User: The target is a helix-turn-helix protein from Desulfosporosinus.

Target sequence: MSNNIQEVAGKNIRLFRQTRGLTQEKLAELVNVSSSYIGYLERGLRAPSLDLLARIGTALEVEPTVLLYTASEDSDPTLKKLNALLAGKNSKSINFLYEVAMAYFVSTSESA

Starting minibinder sequence: DEEVEEVIYRFLEEVAKVYGISEERFQRIYSNMVNVAKGGDEEEKQLLIQVLEILIERLKEMQ

Backbone model:
Amino acid sequence: MSNNIQEVAGKNIRLFRQTRGLTQEKLAELVNVSSSYIGYLERGLRAPSLDLLARIGTALEVEPTVLLYTASEDSDPTLKKLNALLAGKNSKSINFLYEVAMAYFVSTSESA
Amino acid sequence: DEEVEEVIYRFLEEVAKVYGISEERFQRIYSNMVNVAKGGDEEEKQLLIQVLEILIERLKEMQ
């Protein structure tokens, strides 16, 4: 596995952990590793086993493959934050956000 | 309810600074968004707040 995928996994673990409001210590507890090991993973200094990646995915409520996904280098930072926040949310929550967004867009598209 | 309403208002303030909207349109958009948002449960409202805070940050960068 290349250093790029190890770094990608680390960045995604950190991003999703922070989005869930978890400390490194709390994530470590959920997946039964040391908090310092989570720190190494997040900085790309260690590669997680497939088993550990699966347990991290469960703890963060995302599919493990999401933790390995790289958007293009040019992807919008705001879109990255939104994707991390919304990943793993159920359809009801996503539909609620869609309805609020539609309330905004319909109102802005009407002529005065 | 007050927290989500306040964040919607702050979001629209930033929208107005970037895009310019009349006071009438501002109030219409605000009312429509608040009416939909009030139908959400607490988890949904908190998620909306988080989304809007991200968007507020982006809109401030555009100014």

All structures and binding outcomes here are computed, not measured.

Is R25->S + L47->W + L48->M in the binder expected to enhance or reduce affinity?

Model: It is expected to reduce it greatly. Originally, R25 hydrogen-bonds to the backbone of target T108, while L47 and L48, in binder helix 3, pack against a hydrophobic stretch around target L97. The mutant has no reliable pose, and no single mutation can be blamed.

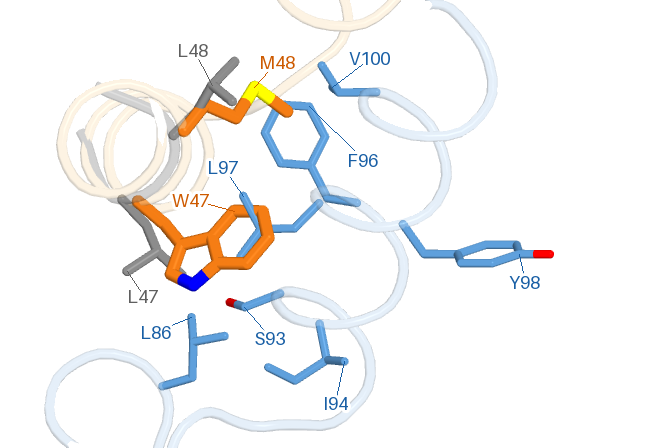
L47->W + L48->M overlaid on the earlier pose near target L86, F96 and L97, with old side chains gray, new ones orange and target residues blue. The close-ups each come from a single predicted structure, whose polar contacts are dashed; the description keeps to bonds found in a majority of the models.

User: Is R28->K + K45->F + I54->W bad news for predicted binding?

Model: Yes, very bad news. In the starting binder, R28 bonds to target E110 and the S107 backbone, K45 grazes F96, and I54 rests on K81 and L82. Tryptophan may crowd that last site, but without a dependable pose this is conjecture.

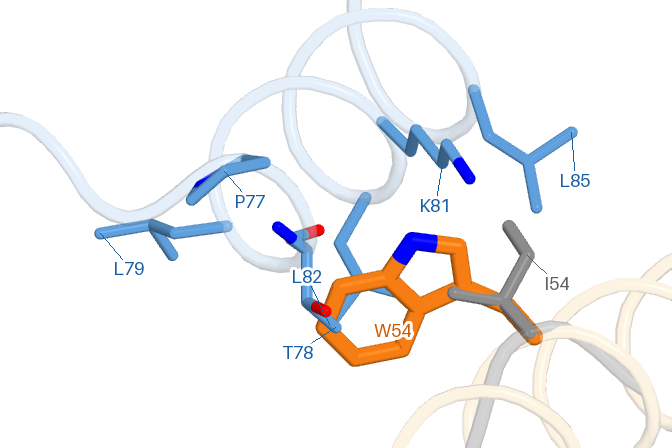
I54->W overlaid on the earlier pose beside target K81 and L82.

User: Does L47->W alone represent a predicted improvement?

Model: No, a large regression. The leucine nestles among target L85, L86, K89 and L97, and replacing it is enough to leave the pose uncertain. The indole ring is probably too bulky there.

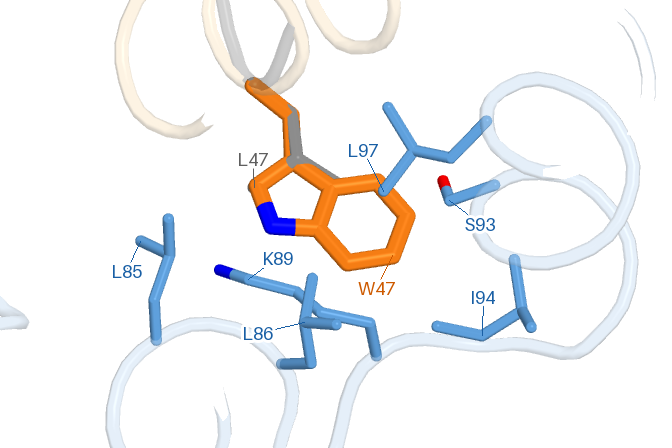
L47->W overlaid on the earlier pose among target L85, L86, K89 and L97.

User: Does R25->Y improve or worsen modelled binding?

Model: It worsens it. In helix 2, tyrosine trades arginine's packing and backbone hydrogen bond at target T108 for similar contacts with S111. That residue, near the chain's end, may be a looser anchor.

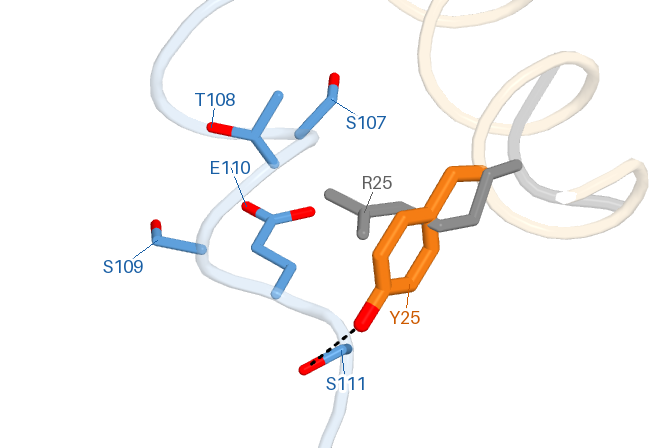
R25->Y beside target T108 and S111.

User: Is F11->D + R25->K + R58->A expected to raise or lower affinity?

Model: It is expected to lower it sharply, with no trustworthy pose. The mutations remove the ring lying against target Y104, change the side chain at T108, and eliminate R58's salt bridge to D76 and hydrogen bond to T78. Their effects cannot be separated.

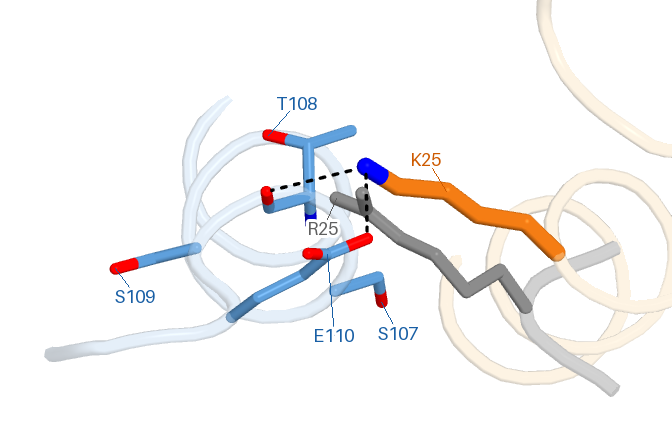
R25->K near target T108 and E110.

User: Is I54->K bad news in the predictions?

Model: Yes, seriously so. Isoleucine covers target K81 and L82, whereas the lysine mutant finds no convincing placement. Likely it loses hydrophobic packing while putting positive charge beside K81.

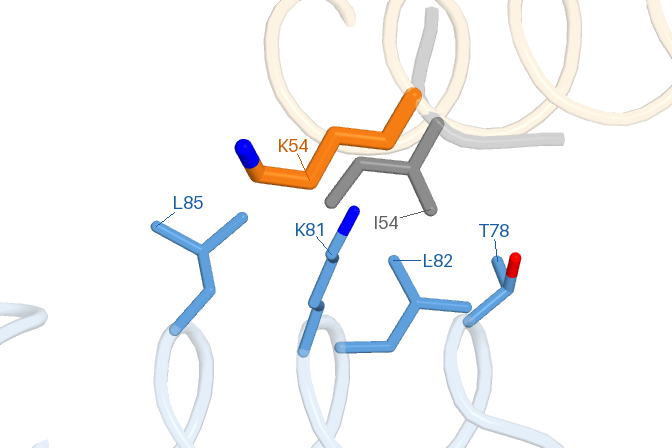
I54->K beside target K81 and L82.

User: Does D41->W + L48->I + Q50->Y improve computed binding?

Model: No, it falls far behind. Binder loop residue D41 pairs with target K92, L48 fits against F96, L97 and V100, and Q50 leans on L85. The mutant's pose is unresolved, so lost charge and altered packing are both possible causes.

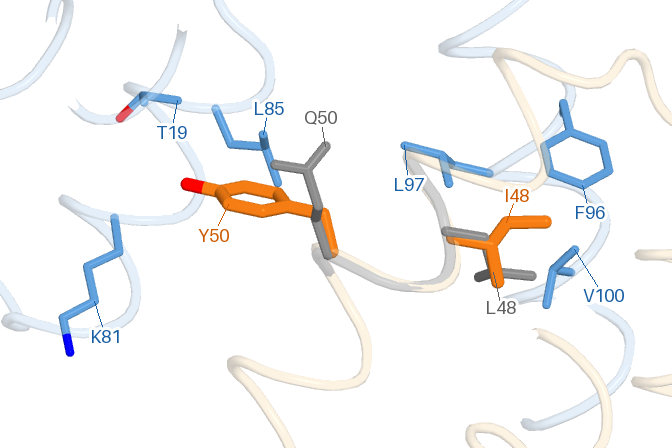
L48->I + Q50->Y overlaid on the earlier pose near target L85, F96 and V100.

User: Does V15->S + R25->K + E44->Q help or hurt predicted binding?

Model: It helps, and this becomes the working design. In helix 1, serine hydrogen-bonds to target Y104, where valine only packed. Binder K25 just brushes T108, and Q44 stays against F96. The salt bridges from binder E44 and D41 to K92, and from R28 to E110, disappear. The new hydrogen bond may contribute, but no mutation is isolated.

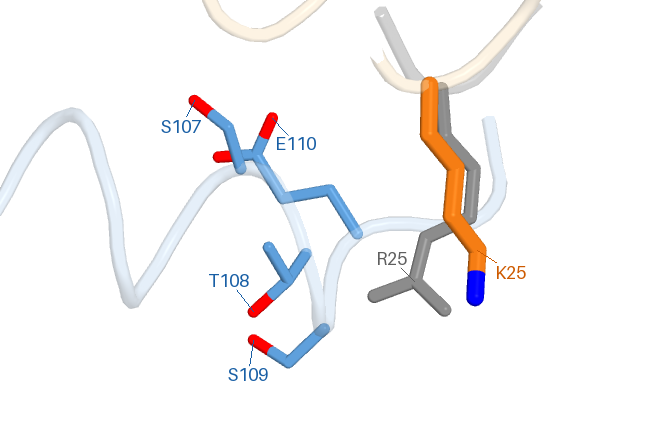
R25->K alongside target S107, T108 and E110.

User: Is L48->Y expected to enhance or reduce affinity?

Model: A steep reduction is expected, and the pose becomes unreliable. Leucine sits against target F96, L97 and V100, a nonpolar surface that probably cannot accommodate a larger ring with a hydroxyl.

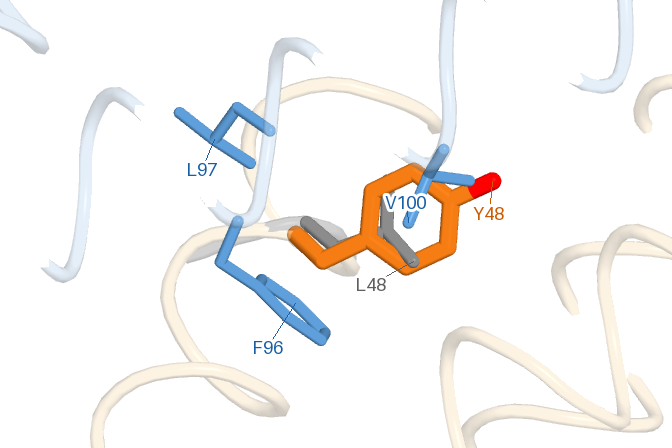
L48->Y beside target F96, L97 and V100.

User: Is N32->E + Q44->T + L47->M bad news for modelled binding?

Model: Yes, very. The working design uses N32 to hydrogen-bond to target S107, Q44 to contact F96, and L47 to fill the site by L85 and L86. No credible pose emerges to show which disruption matters.

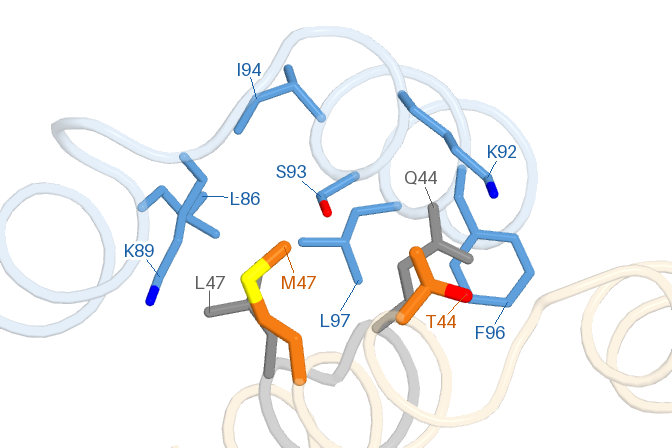
Q44->T + L47->M near target L86, F96 and L97.

User: Does F11->Y + K45->V + L55->V represent a predicted improvement?

Model: No, a major regression. Binder Y11 still meets target Y104, and V45 still skims F96. Position 55 loses its faint contact with T78 and L82, and binder M33 leaves A103. These small shifts do not explain so large a drop.

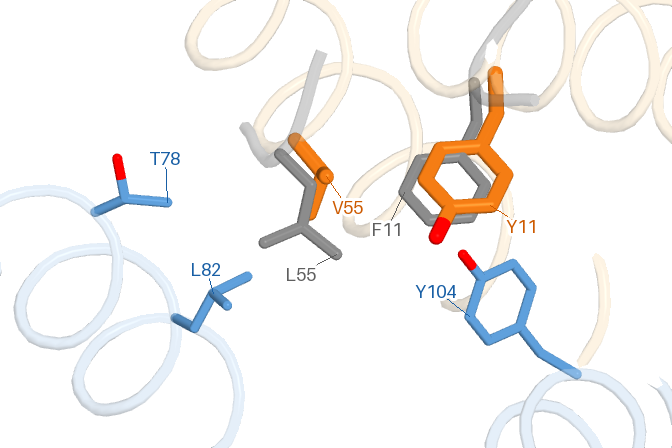
F11->Y + L55->V with target T78, L82 and Y104.

User: Does L47->K improve or worsen computed binding?

Model: It worsens it greatly, leaving no dependable pose. Lysine would put charge among target L85, L86 and L97, close to positive K89. Together with the tryptophan result, this suggests the site selects for both size and hydrophobicity.

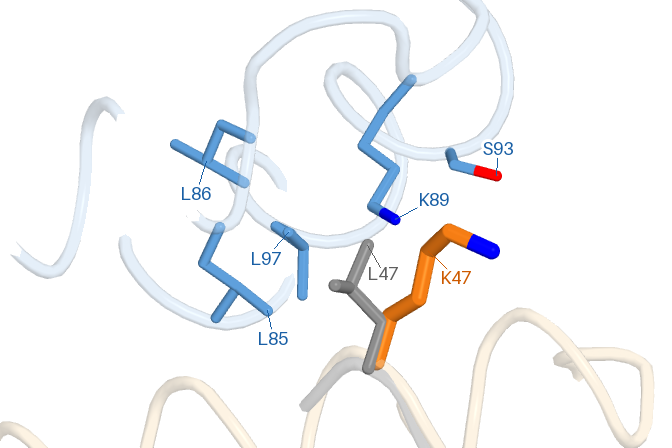
L47->K among target L85, L86, K89 and L97.

User: Is I29->A expected to raise or lower affinity?

Model: It is expected to raise it, so the mutation joins the working design. Isoleucine in helix 2 pressed on target Y104 and S107, while alanine only grazes S107 and T108. However, binder loop residue I21 now packs against Y104 and T108, and K25 settles onto T108. Removing bulk seems to let these neighbours close in.

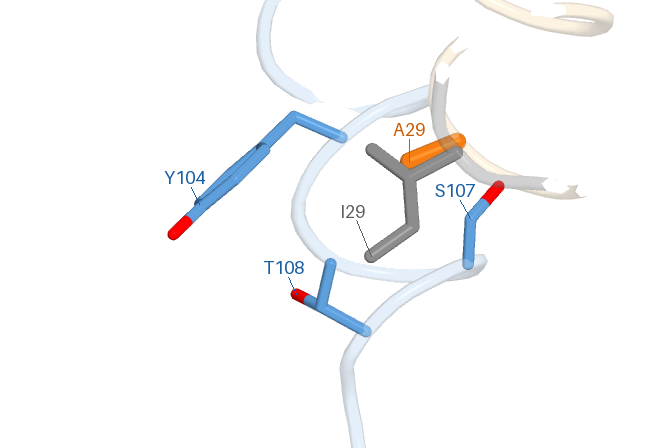
I29->A near target Y104, S107 and T108.

User: Is V51->K bad news for predicted binding?

Model: Yes, it is a heavy setback. Valine in helix 3 contacts target L97, and with lysine the pose is no longer reliable. Burying a charge in this leucine-rich patch is probably costly.

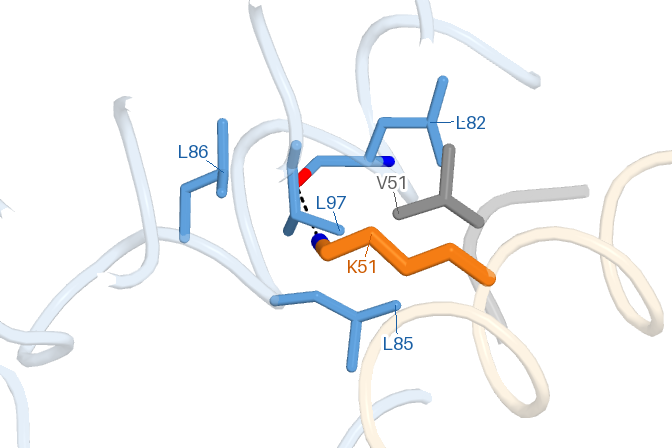
V51->K near target L82, L85, L86 and L97.

User: Does F11->L + L12->E + R28->L improve modelled binding?

Model: No, it is far worse. Binder position 11 loses steady contact with target Y104, and E12 sets a charge against that ring. Binder L28 still touches S107 but cannot hydrogen-bond to its backbone, and the working design's salt bridge from K25 to E110 goes too. Any of these could contribute.

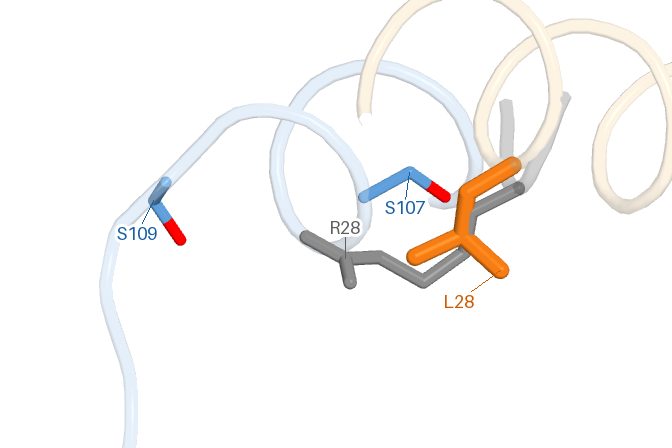
R28->L beside target S107 and S109.

User: Does S15->A + K25->Q + Q44->E improve or worsen predicted binding?

Model: Neither; it looks about neutral, and the working design stays. Alanine gives up the hydrogen bond to target Y104, and glutamine exchanges the E110 salt bridge for a hydrogen bond to the T108 backbone. Binder E44 and D41 pair with K92 again. Gains and losses may cancel.

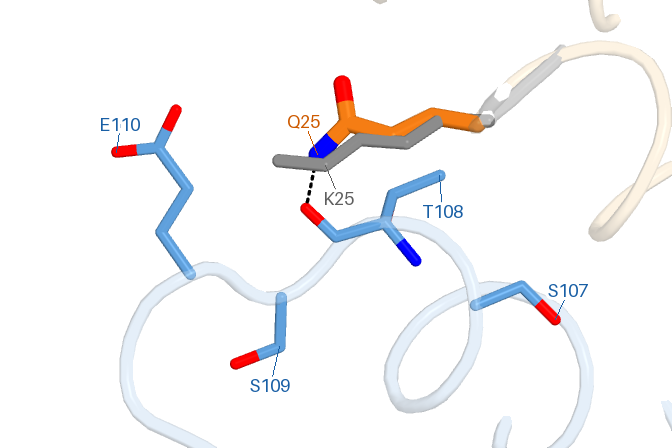
K25->Q near target T108 and E110.

User: Is S15->F expected to enhance or reduce affinity?

Model: It is expected to reduce it greatly. Phenylalanine packs against target Y104 without serine's hydrogen bond. Binder I21 also loses Y104 and T108, and K25 loses E110, suggesting that the large ring pushes its neighbours away.

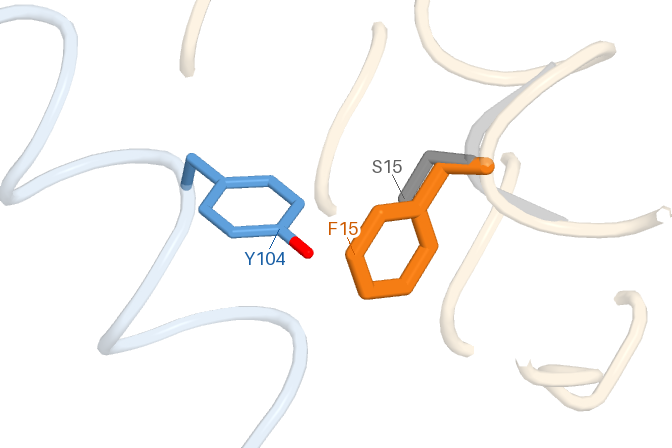
S15->F beside target Y104.

User: Is A29->P bad news for computed binding?

Model: Yes, very bad news. Proline contacts target Y104 and S107 more fully than alanine, and binder R28 regains E110, but S15 and I21 both lose Y104. Proline may distort helix 2 or, like isoleucine, keep I21 away.

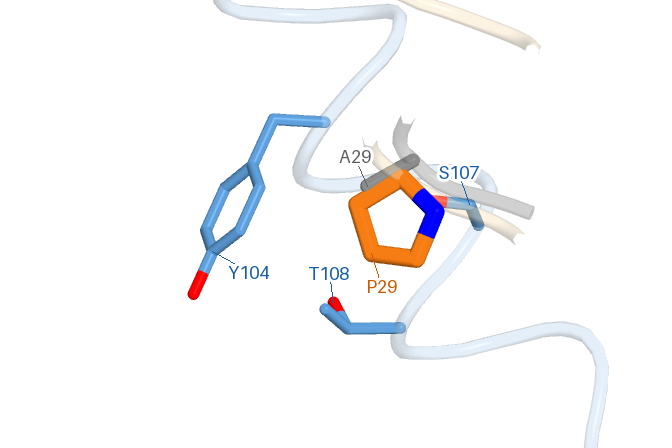
A29->P near target Y104, S107 and T108.

User: Does K25->V + R28->I + R58->I represent a predicted improvement?

Model: No, a large regression. The new side chains retain some contact with target T108, S107 and T78, respectively. The salt bridges to E110 and D76 vanish, as do the hydrogen bonds to S107's backbone and T78, and binder I21 leaves T108. Hydrophobic groups seem poor substitutes at these polar edges, though individual costs are unknown.

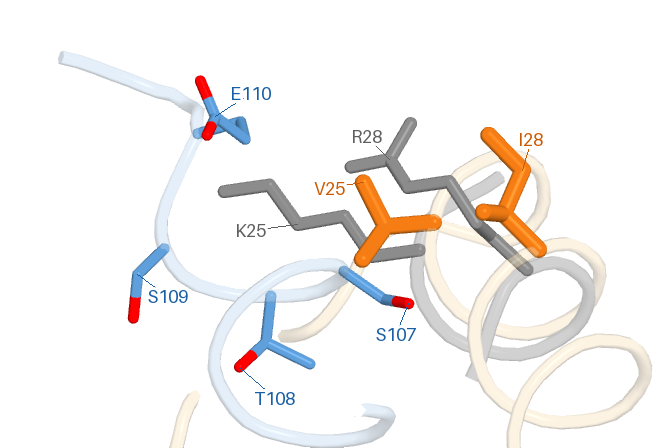
K25->V + R28->I beside target S107, T108 and E110.

User: Which design comes out best, and what does this target want?

Model: The best carries V15->S + R25->K + I29->A + E44->Q. It is predicted to bind far better than the start, with a confidently modelled interface.

Final sequence: DEEVEEVIYRFLEESAKVYGISEEKFQRAYSNMVNVAKGGDEEQKQLLIQVLEILIERLKEMQ

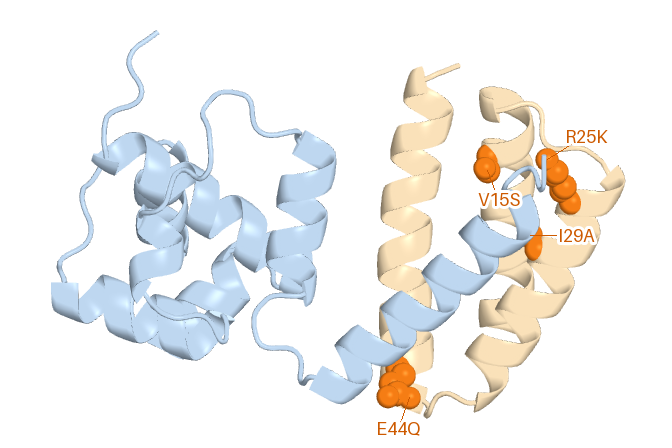
The whole final complex, with the target pale blue, the binder pale orange and side chains that differ from the start as orange spheres.

The predictions favor moderately sized aliphatic side chains in binder helix 3. L47, L48, V51 and I54 cover the target surface formed by L82, L85, L86, F96, L97 and V100. Lysine at 47, 51 or 54, tryptophan at 47 and tyrosine at 48 are each very damaging alone.

Around target Y104, they favor hydrophobic binder residues F11, L12, I21 and M33, with small residues at 15 and 29 that appear to leave room for close packing. Phenylalanine at 15 and proline at 29 are best avoided.

At the edges, the favored design keeps polar side chains: binder K25 pairs with target E110, R28 and N32 hydrogen-bond to S107, E57 pairs with K81, and R58 engages D76 and T78. Evidence here comes mostly from combined mutations, and E57 is never varied. Tyrosine at 25 is disfavored, while salt bridges to target K92 appear optional.